A phenylalanine sits beside a tyrosine on a helix of the target, a predicted acetyltransferase, offering an oily surface to a partner. The partner here is a 63-residue, three-helix minibinder. Every structure and outcome below is computed, and none has been checked by experiment.

Target: MQPKKTQSENPDFRSLVARLDAELAARDGEDHAFYNQFNGVEALGRVVVLYNGAVPAGCGALKPFGEDAVEIKRMYTLPAHRGRGVASRVLKELEAWAREDGFSRVVLETGKRQPEAIALYEKHGYLRIPNYPPYEGVDNSVCFEKRFGRLQPEAPEGREAPGGGSSGNPEQ

Starting binder: SKSPKEIMFELFNIGLKEFGMSQGEAYAIFRKLYKEAKKSPDASPELIKAFEEFLEIVQNFMR

Predicted starting complex, target first:
């Protein structure tokens, strides 16, 4: 599988995000019309799309977070490509990109009821931190951080995420 | 004829489009409104459920 570094106007990324949003609507039993009322996709300058041949199998993005960090956004893996380490590959590429561009830490928020997402981040060396805005006081939110510091080694060459734990919803 | 969730989405989009709010800023406002509604004895269970579902959907879009 081959990663591509791109940005949020990439049509394959937009297609993957549209599928993510449709899956969330179906899971919650919501009419897709609600999702069409959102005012477009947030502009994101650092996007990774992971291709299996010609097929965009999964994606993720980075958003600036304060002066020294980036936030992980829009993690998604196509159902047919889950269980194959796609999310782990995307995450490693995003981390490498953040480090290459001089950021010292990566943060994210996910749901407490998303055990696969939590497991993915824990396997990659992310640690629980107090919830950052706007998630302060949100009981169903957990926030994580990974630091690239002078006393902290580069992104670990630890175990690749198991295939099953890296598939599906971006919170995974 | 619009449901409470449909009205919430319209107001959320107005916040983004007309007032230049980020998704996180608009989300925080709706969380405050939800907390106020939960304190009110007059808020219907339907309205409270609509807030909860709306906030979860928006949070997913921000992820």
């Amino acid at each position: 599988m081959q990663p591509k570094k791109t940005q949020s106007e990439n049509p394959d990324f937009r297609s993957l995000v549209a599928r993510l949003d449709a899956e969330l609507a179906a899971r919650d039993g919501e009419d897709h019309a609600f999702y069409n009322q959102f005012n477009g996709v947030e502009a994101l300058g650092r996007v990774v799309v992971l291709y299996n041949g010609a097929v965009p199998a999964g994606c993720g993005a980075l958003k600036p977070f304060g002066e020294d960090a980036v936030e992980i956004k829009r993690m998604y893996t196509l159902p047919a490509h889950r269980g194959r380490g796609v999310a782990s590959r995307v995450l490693k590429e995003l981390e490498a990109w953040a480090r290459e561009d001089g950021f010292s830490r990566v943060v994210l928020e996910t749901g407490k009821r998303q055990p696969e997402a939590i497991a993915l981040y824990e396997k990659h060396g992310y640690l629980r931190i107090p919830n950052y805005p706007p998630y302060e006081g949100v009981d169903n939110s957990v926030c994580f951080e990974k630091r690239f510091g002078r006393l902290q080694p580069e992104a670990p060459e630890g175990r690749e995420a198991p295939g099953g734990g890296s598939s599906g919803n971006p919170e995974q | 004829s619009k449901s409470p969730k449909e009205i919430m989405f319209e107001l959320f989009n107005i916040g983004l489009k007309e007032f230049g709010m980020s998704q996180g800023e608009a989300y925080a406002i709706f969380r405050k409104l939800y907390k106020e509604a939960k304190k009110s004895p007059d808020a219907s269970p339907e309205l409270i459920k609509a807030f909860e579902e709306f906030l979860e959907i928006v949070q997913n879009f921000m992820r």

That pair is the target's Phe38 and Tyr35. The site also includes a loop around Pro134 and strands carrying Lys73 and Glu109. Each mutant is built from and compared with the template, the best design so far.

Tighter or looser binding after F9L, Y27F, R31K and F61I?

Result: Tighter, by prediction. On the binder's first helix, Leu9 still covers target Phe34 and Phe38. On the second, Phe27 keeps target Pro134 and trades Tyr135 for Val138, while Lys31 hydrogen-bonds to the backbone of Pro134 and Glu136, where the arginine reached Gly137. On the third, Ile61 gives up target Asp21 but keeps Tyr35 and Phe38. Smaller side chains may fit more snugly, though no swap can be singled out. This becomes the template.

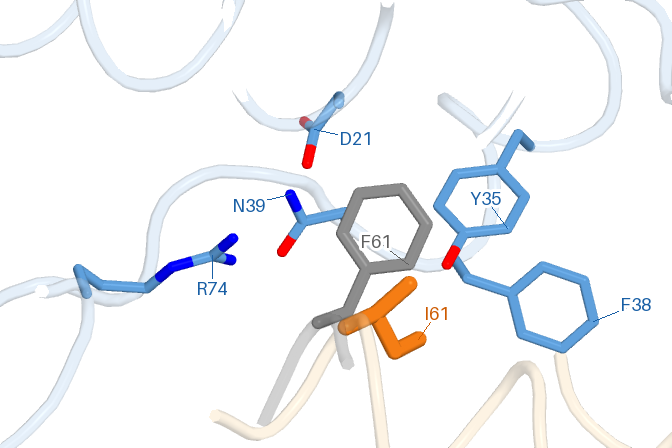
F61I beside target Tyr35, Phe38 and Arg74, with the old side chain gray, the new one orange and target residues blue. Each close-up shows one of several predicted models, with close polar atoms joined by dashes; some don't hold up in repeat predictions, and the text doesn't count them.

With budget only for improved binding, do I57K and R63Y qualify?

Result: They don't; predicted binding falls sharply, and the mutant has no reliable placement. Binder Ile57 lies against target Tyr35 and Phe38, an oily setting for a lysine. The terminal Arg63 forms a salt bridge with target Glu109, which tyrosine cannot do.

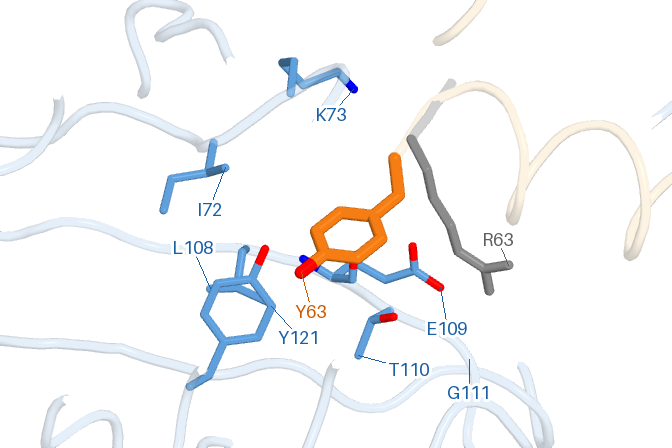
R63Y overlaid on the template's pose, near target Lys73, Glu109 and Thr110.

Does the mutant with N13Y and I61T hold the target more tightly?

Result: Seemingly not; its modelled grip is far looser, with no convincing pose. Threonine is smaller and more polar than binder Ile61, probably a poor match for target Tyr35 and Phe38. Binder Asn13 only grazes target Gln37, but a tyrosine there could crowd the interface.

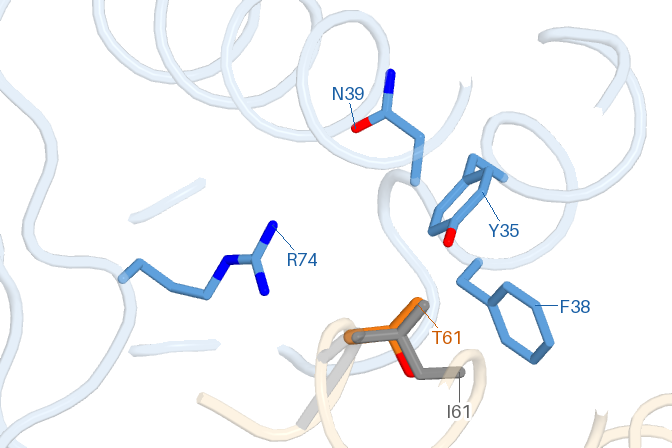
I61T beside target Tyr35, Phe38 and Arg74.

Are K5L, L9E, A28L and K31R likely to harm binding?

Result: Yes, severely, the prediction says; no clear complex emerges. Binder Lys5 can no longer pair with target Glu30, and a charge replaces Leu9 against Phe34 and Phe38. Either could be costly, as could the larger side chains facing the target's Pro134 loop.

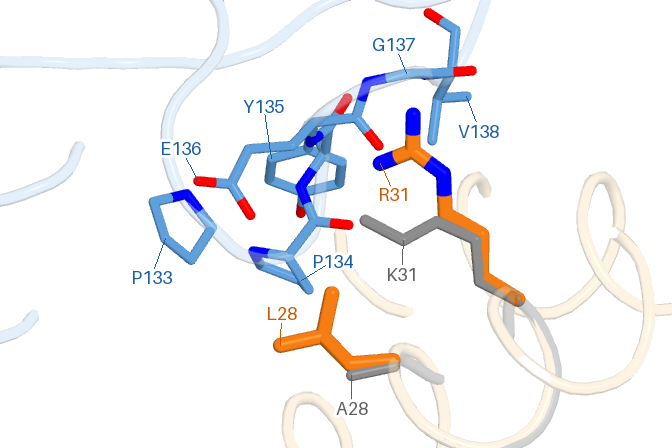
K31R and A28L overlaid on the template's pose, near target Pro134, Glu136 and Val138.

Tighter or looser after F27L and V58L?

Result: Much looser in the prediction, which cannot place the binder with confidence. Both swaps stay hydrophobic, so shape may matter. Leucine lacks the flat ring that binder Phe27 lays on target Pro134 and Val138, and is bulkier than Val58 next to target Phe38.

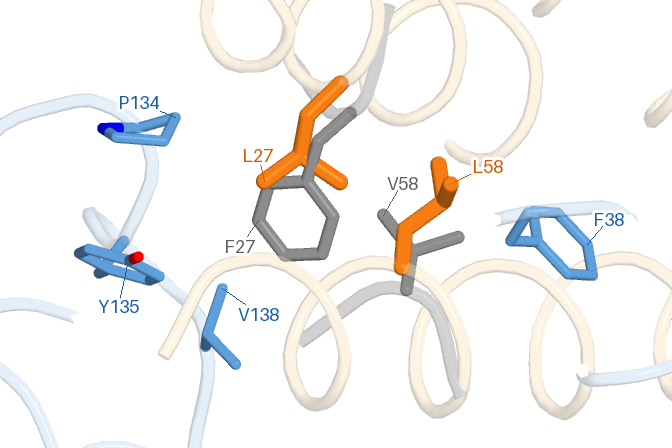
F27L and V58L with target Phe38, Pro134 and Val138.

Do F27P and E56P earn a place in the budget?

Result: They don't; computed binding drops steeply and the pose is uncertain. The swaps remove the binder's ring at target Pro134 and its salt bridge to Arg113. Both also put proline, which lacks a backbone NH, into helices it may distort.

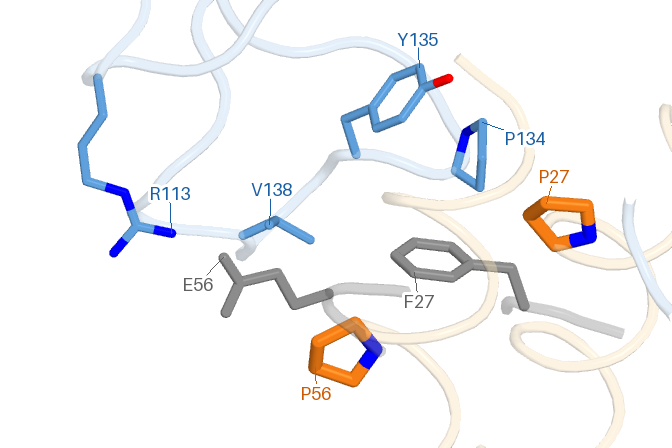
F27P and E56P with target Arg113, Pro134 and Val138.

Do L9Y, F12I, N13A and F27D give a firmer hold?

Result: Seemingly not; the predicted hold is far weaker, without a dependable pose. Binder Leu9 and Phe12, both touching target Phe38, change shape, and the neighboring Asn13 shrinks. Aspartate at binder position 27 would face nonpolar target Pro134 and Val138, a plausible culprit among several.

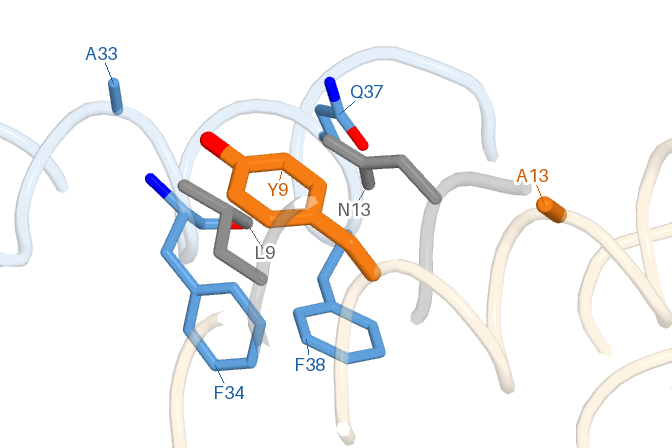
L9Y and N13A beside target Phe34, Gln37 and Phe38.

Are F54Y and I57K likely to be harmful?

Result: Yes, likely very harmful; the model finds no trustworthy pose. Binder Phe54 and Ile57 both rest on target Phe38, and the swaps bring a hydroxyl and a charge there. Both mutants containing I57K fare badly, which suggests lysine is unwelcome, though it never appears alone.

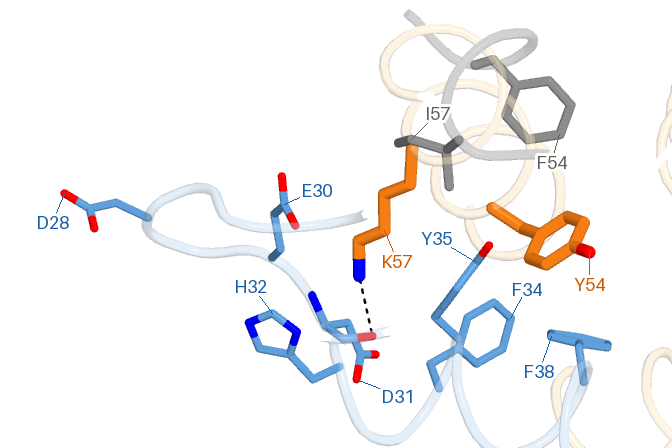
I57K and F54Y near target Phe34, Tyr35 and Phe38.

Tighter or looser after S22E and A28T?

Result: Tighter, as modelled. Ser22, in a binder loop, has no lasting target contact, whereas glutamate reaches target Lys63 for a salt bridge. Thr28 skims target Pro134 just as alanine did, and binder Met62 now touches that proline too. The new charge pair is the likelier explanation, and both swaps enter the template.

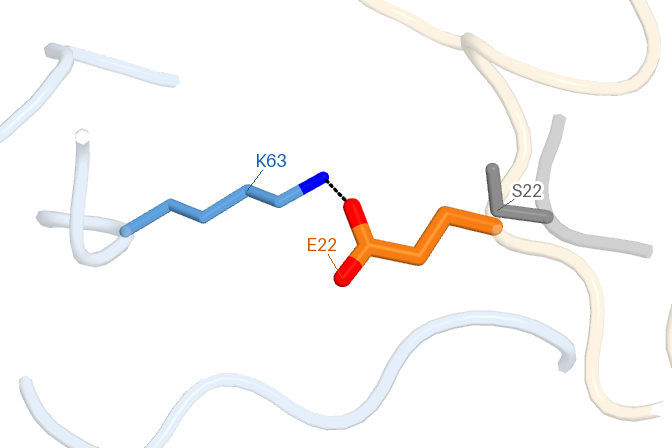
S22E with target Lys63.

If only better binding is worth paying for, do E6D and L16G qualify?

Result: They don't; predicted binding goes down. Binder Glu6 brushes target Phe34, while the shorter aspartate sits near the like-charged Glu30. Position 16 makes no stable target contact either way, but glycine may weaken the binder's first helix. Binder Phe54 also loses target Phe38.

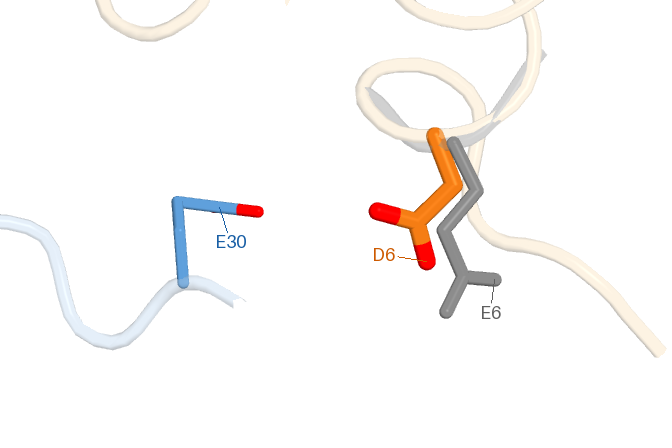
E6D near target Glu30, with the old binder overlaid on the new pose.

Does the mutant with E22A, F54M, Q59G and I61E grip more tightly?

Result: Seemingly not; its computed grip loosens greatly, leaving no credible pose. The binder gives up its salt bridge to target Lys63 and Gln59's hydrogen bonds to Glu109 and Ser141. It also swaps a ring and an isoleucine at target Phe38 for methionine and an acid, so blame is hard to assign.

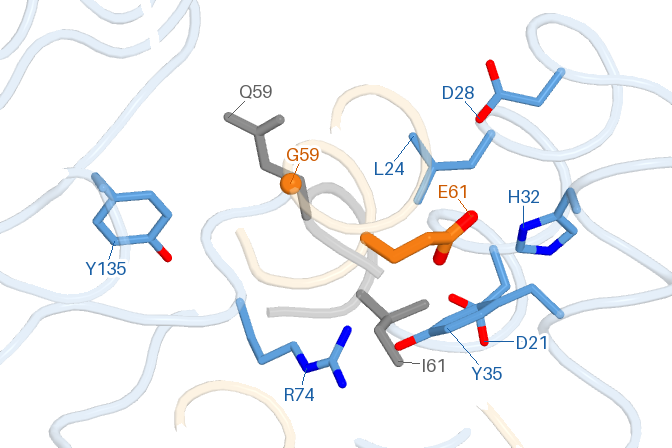
I61E and Q59G near target Asp21, Tyr35, Arg74 and Tyr135.

Are E22A and I61E alone likely to be harmful?

Result: Yes, predicted to be very harmful. Binder Ala22 cannot pair with target Lys63. Glu61 still touches target Phe38, but loses Tyr35 and the backbone hydrogen bond to Arg74, and lands near Asp21, another acid. Position 61 seems to need a hydrophobic side chain, although the lost salt bridge may share the blame.

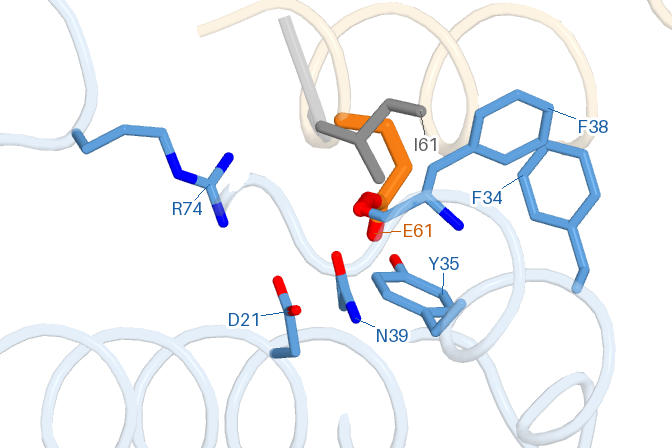
I61E among target Asp21, Tyr35, Phe38 and Arg74.

Tighter or looser after F12P and R63Q?

Result: Far looser, by prediction, with the placement unresolved. Proline removes the ring that binder Phe12 sets against target Phe38 and may kink the first helix. Glutamine lacks the charge that pairs binder Arg63 with target Glu109.

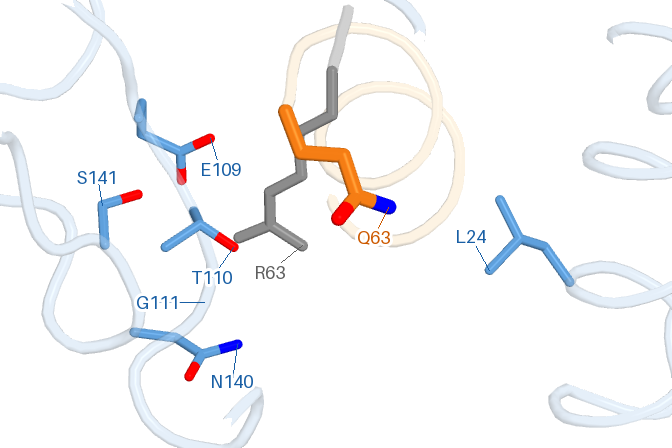
R63Q overlaid on the template's pose, near target Glu109, Thr110 and Ser141.

Do E6Q and L16Q make the budget?

Result: They don't; predicted binding is essentially flat. Binder position 6 loses only a faint touch on target Phe34, and position 16 has no lasting contact before or after. These peripheral spots seem to tolerate a neutral, helix-friendly residue. The template stays.

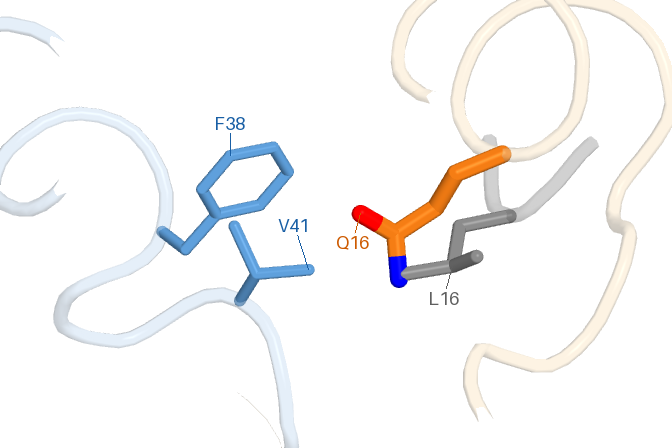
L16Q near target Phe38 and Val41.

Do T28Y and F54W tighten the hold?

Result: Seemingly not; the modelled hold weakens drastically, and no firm pose is found. Binder Thr28 just reaches target Pro134, and Phe54 already meets Phe38. Both replacements are larger, so crowding is a reasonable guess.

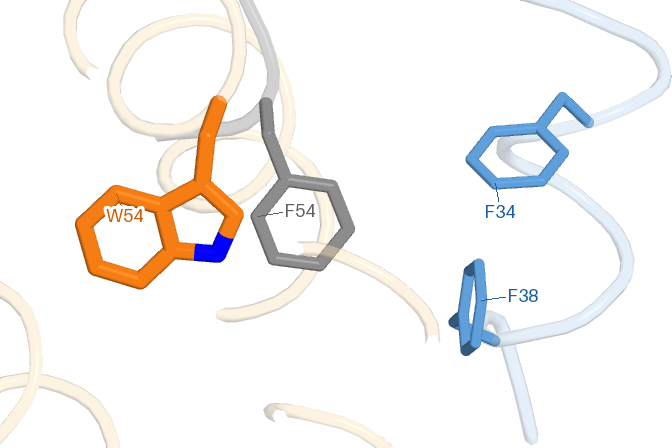
F54W beside target Phe34 and Phe38.

Are K5Q, E6D, K31R and Q59W likely to hurt?

Result: Yes, badly, in a prediction that yields no believable complex. The binder loses Lys5's salt bridge to target Glu30, shortens the neighboring acid, and alters Lys31's link to the Pro134 loop. Tryptophan may also be too big where binder Gln59 bonds to target Glu109 and Ser141.

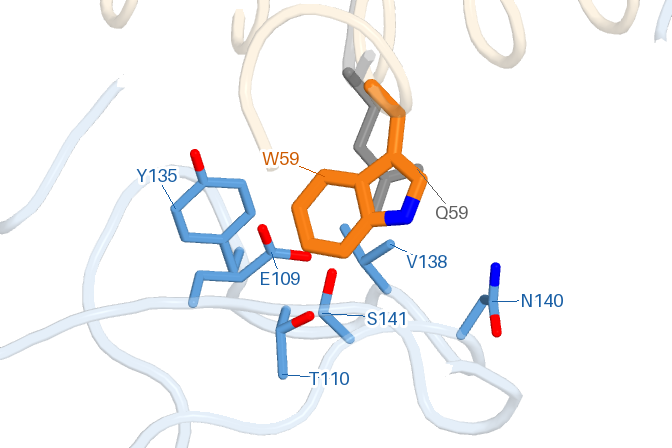
Q59W overlaid on the template's pose, near target Glu109, Tyr135 and Ser141.

Tighter or looser after N13A and N60Q?

Result: Tighter, the model predicts. Binder Ala13 trades asparagine's hydrogen bond to the backbone of target Gln37 for packing on Phe38. Binder Leu16 joins it on that ring as Leu9 leaves, and Lys17 picks up Gln37. Gln60 keeps target Leu24 and adds a backbone hydrogen bond to Arg74. Both swaps enter the template, which suggests that the other swaps sank the earlier N13A mutant.

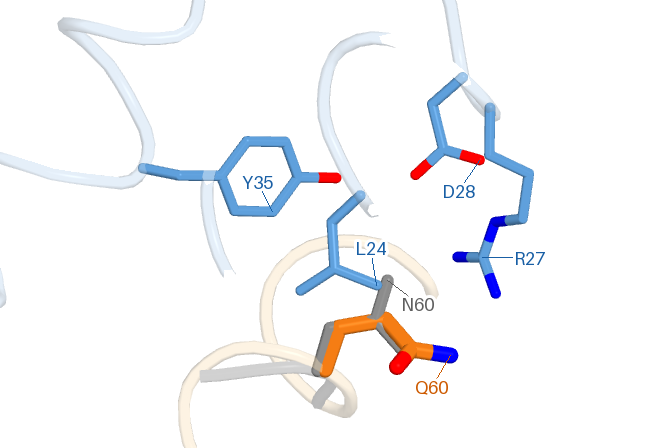
N60Q with target Leu24, Arg27 and Tyr35.

On the same budget, do A13E and Q23Y qualify?

Result: They don't; computed binding declines. Binder Glu13 still touches target Phe38, but presses a charge against its nonpolar ring. Binder Tyr23 lies on target Val41 and Glu42, giving up glutamine's hydrogen bond to Glu42, and Lys17 loses its bond to Gln37. The added packing apparently fails to compensate.

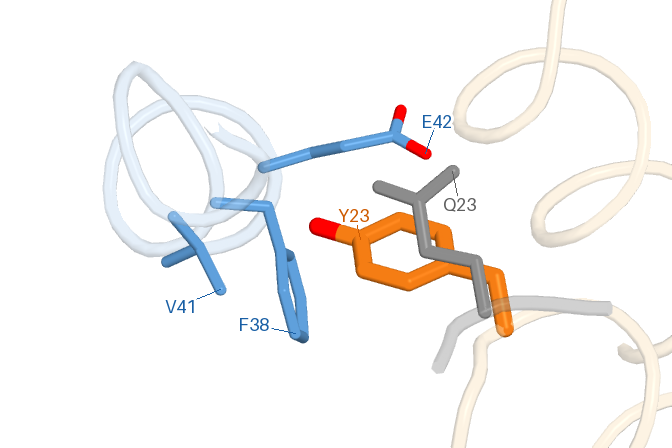
Q23Y beside target Val41 and Glu42.

Does the mutant with E36K and Q59P hold on more tightly?

Result: Seemingly yes, as predicted binding improves. Binder position 36 makes no stable target contact with either charge. Pro59 gives up a hydrogen bond to target Ser141 and only skims Glu109, Tyr135, Val138 and Ser141, while binder Leu16 gains Val41. These contacts don't explain the gain. Both swaps are kept.

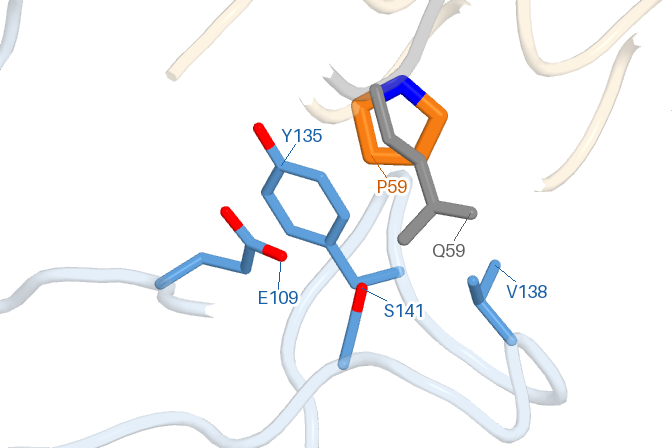
Q59P near target Glu109, Tyr135, Val138 and Ser141.

That mutant is the best overall, with a confidently modelled interface and far better predicted binding than the start. It carries F9L, N13A, S22E, Y27F, A28T, R31K, E36K, Q59P, N60Q and F61I.

Final binder: SKSPKEIMLELFAIGLKEFGMEQGEAFTIFKKLYKKAKKSPDASPELIKAFEEFLEIVPQIMR

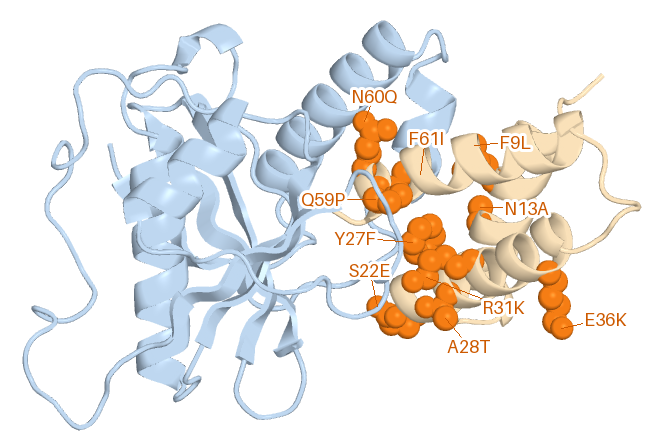
The final complex, with the target pale blue, the binder pale orange and side chains changed from the start as orange spheres.

What does this target want? Since swaps always come in groups, the lessons are inferences. The predictions favor hydrophobic cover for target Phe34, Tyr35 and Phe38, supplied by binder Leu9, Phe12, a small Ala13, Leu16, Ile57 and Ile61. At the target's Pro134 loop, they favor a ring at binder position 27 and Lys31 bonding to the loop's backbone. Binder residues 60 to 63 hydrogen-bond through their backbone to target Lys73 and Arg74. Complementary charges complete the interface: binder Lys5, Glu22, Glu56 and Arg63 pair with target Glu30, Lys63, Arg113 and Glu109, respectively.

The predictions disfavor charged or polar side chains against the aromatic patch, acids near target Asp21 or Glu30, extra bulk at binder positions 28 and 54, and losing Arg63's charge. Proline appears in poorly rated mutants at binder positions 12, 27 and 56, but is accepted at 59, near the end of the last helix.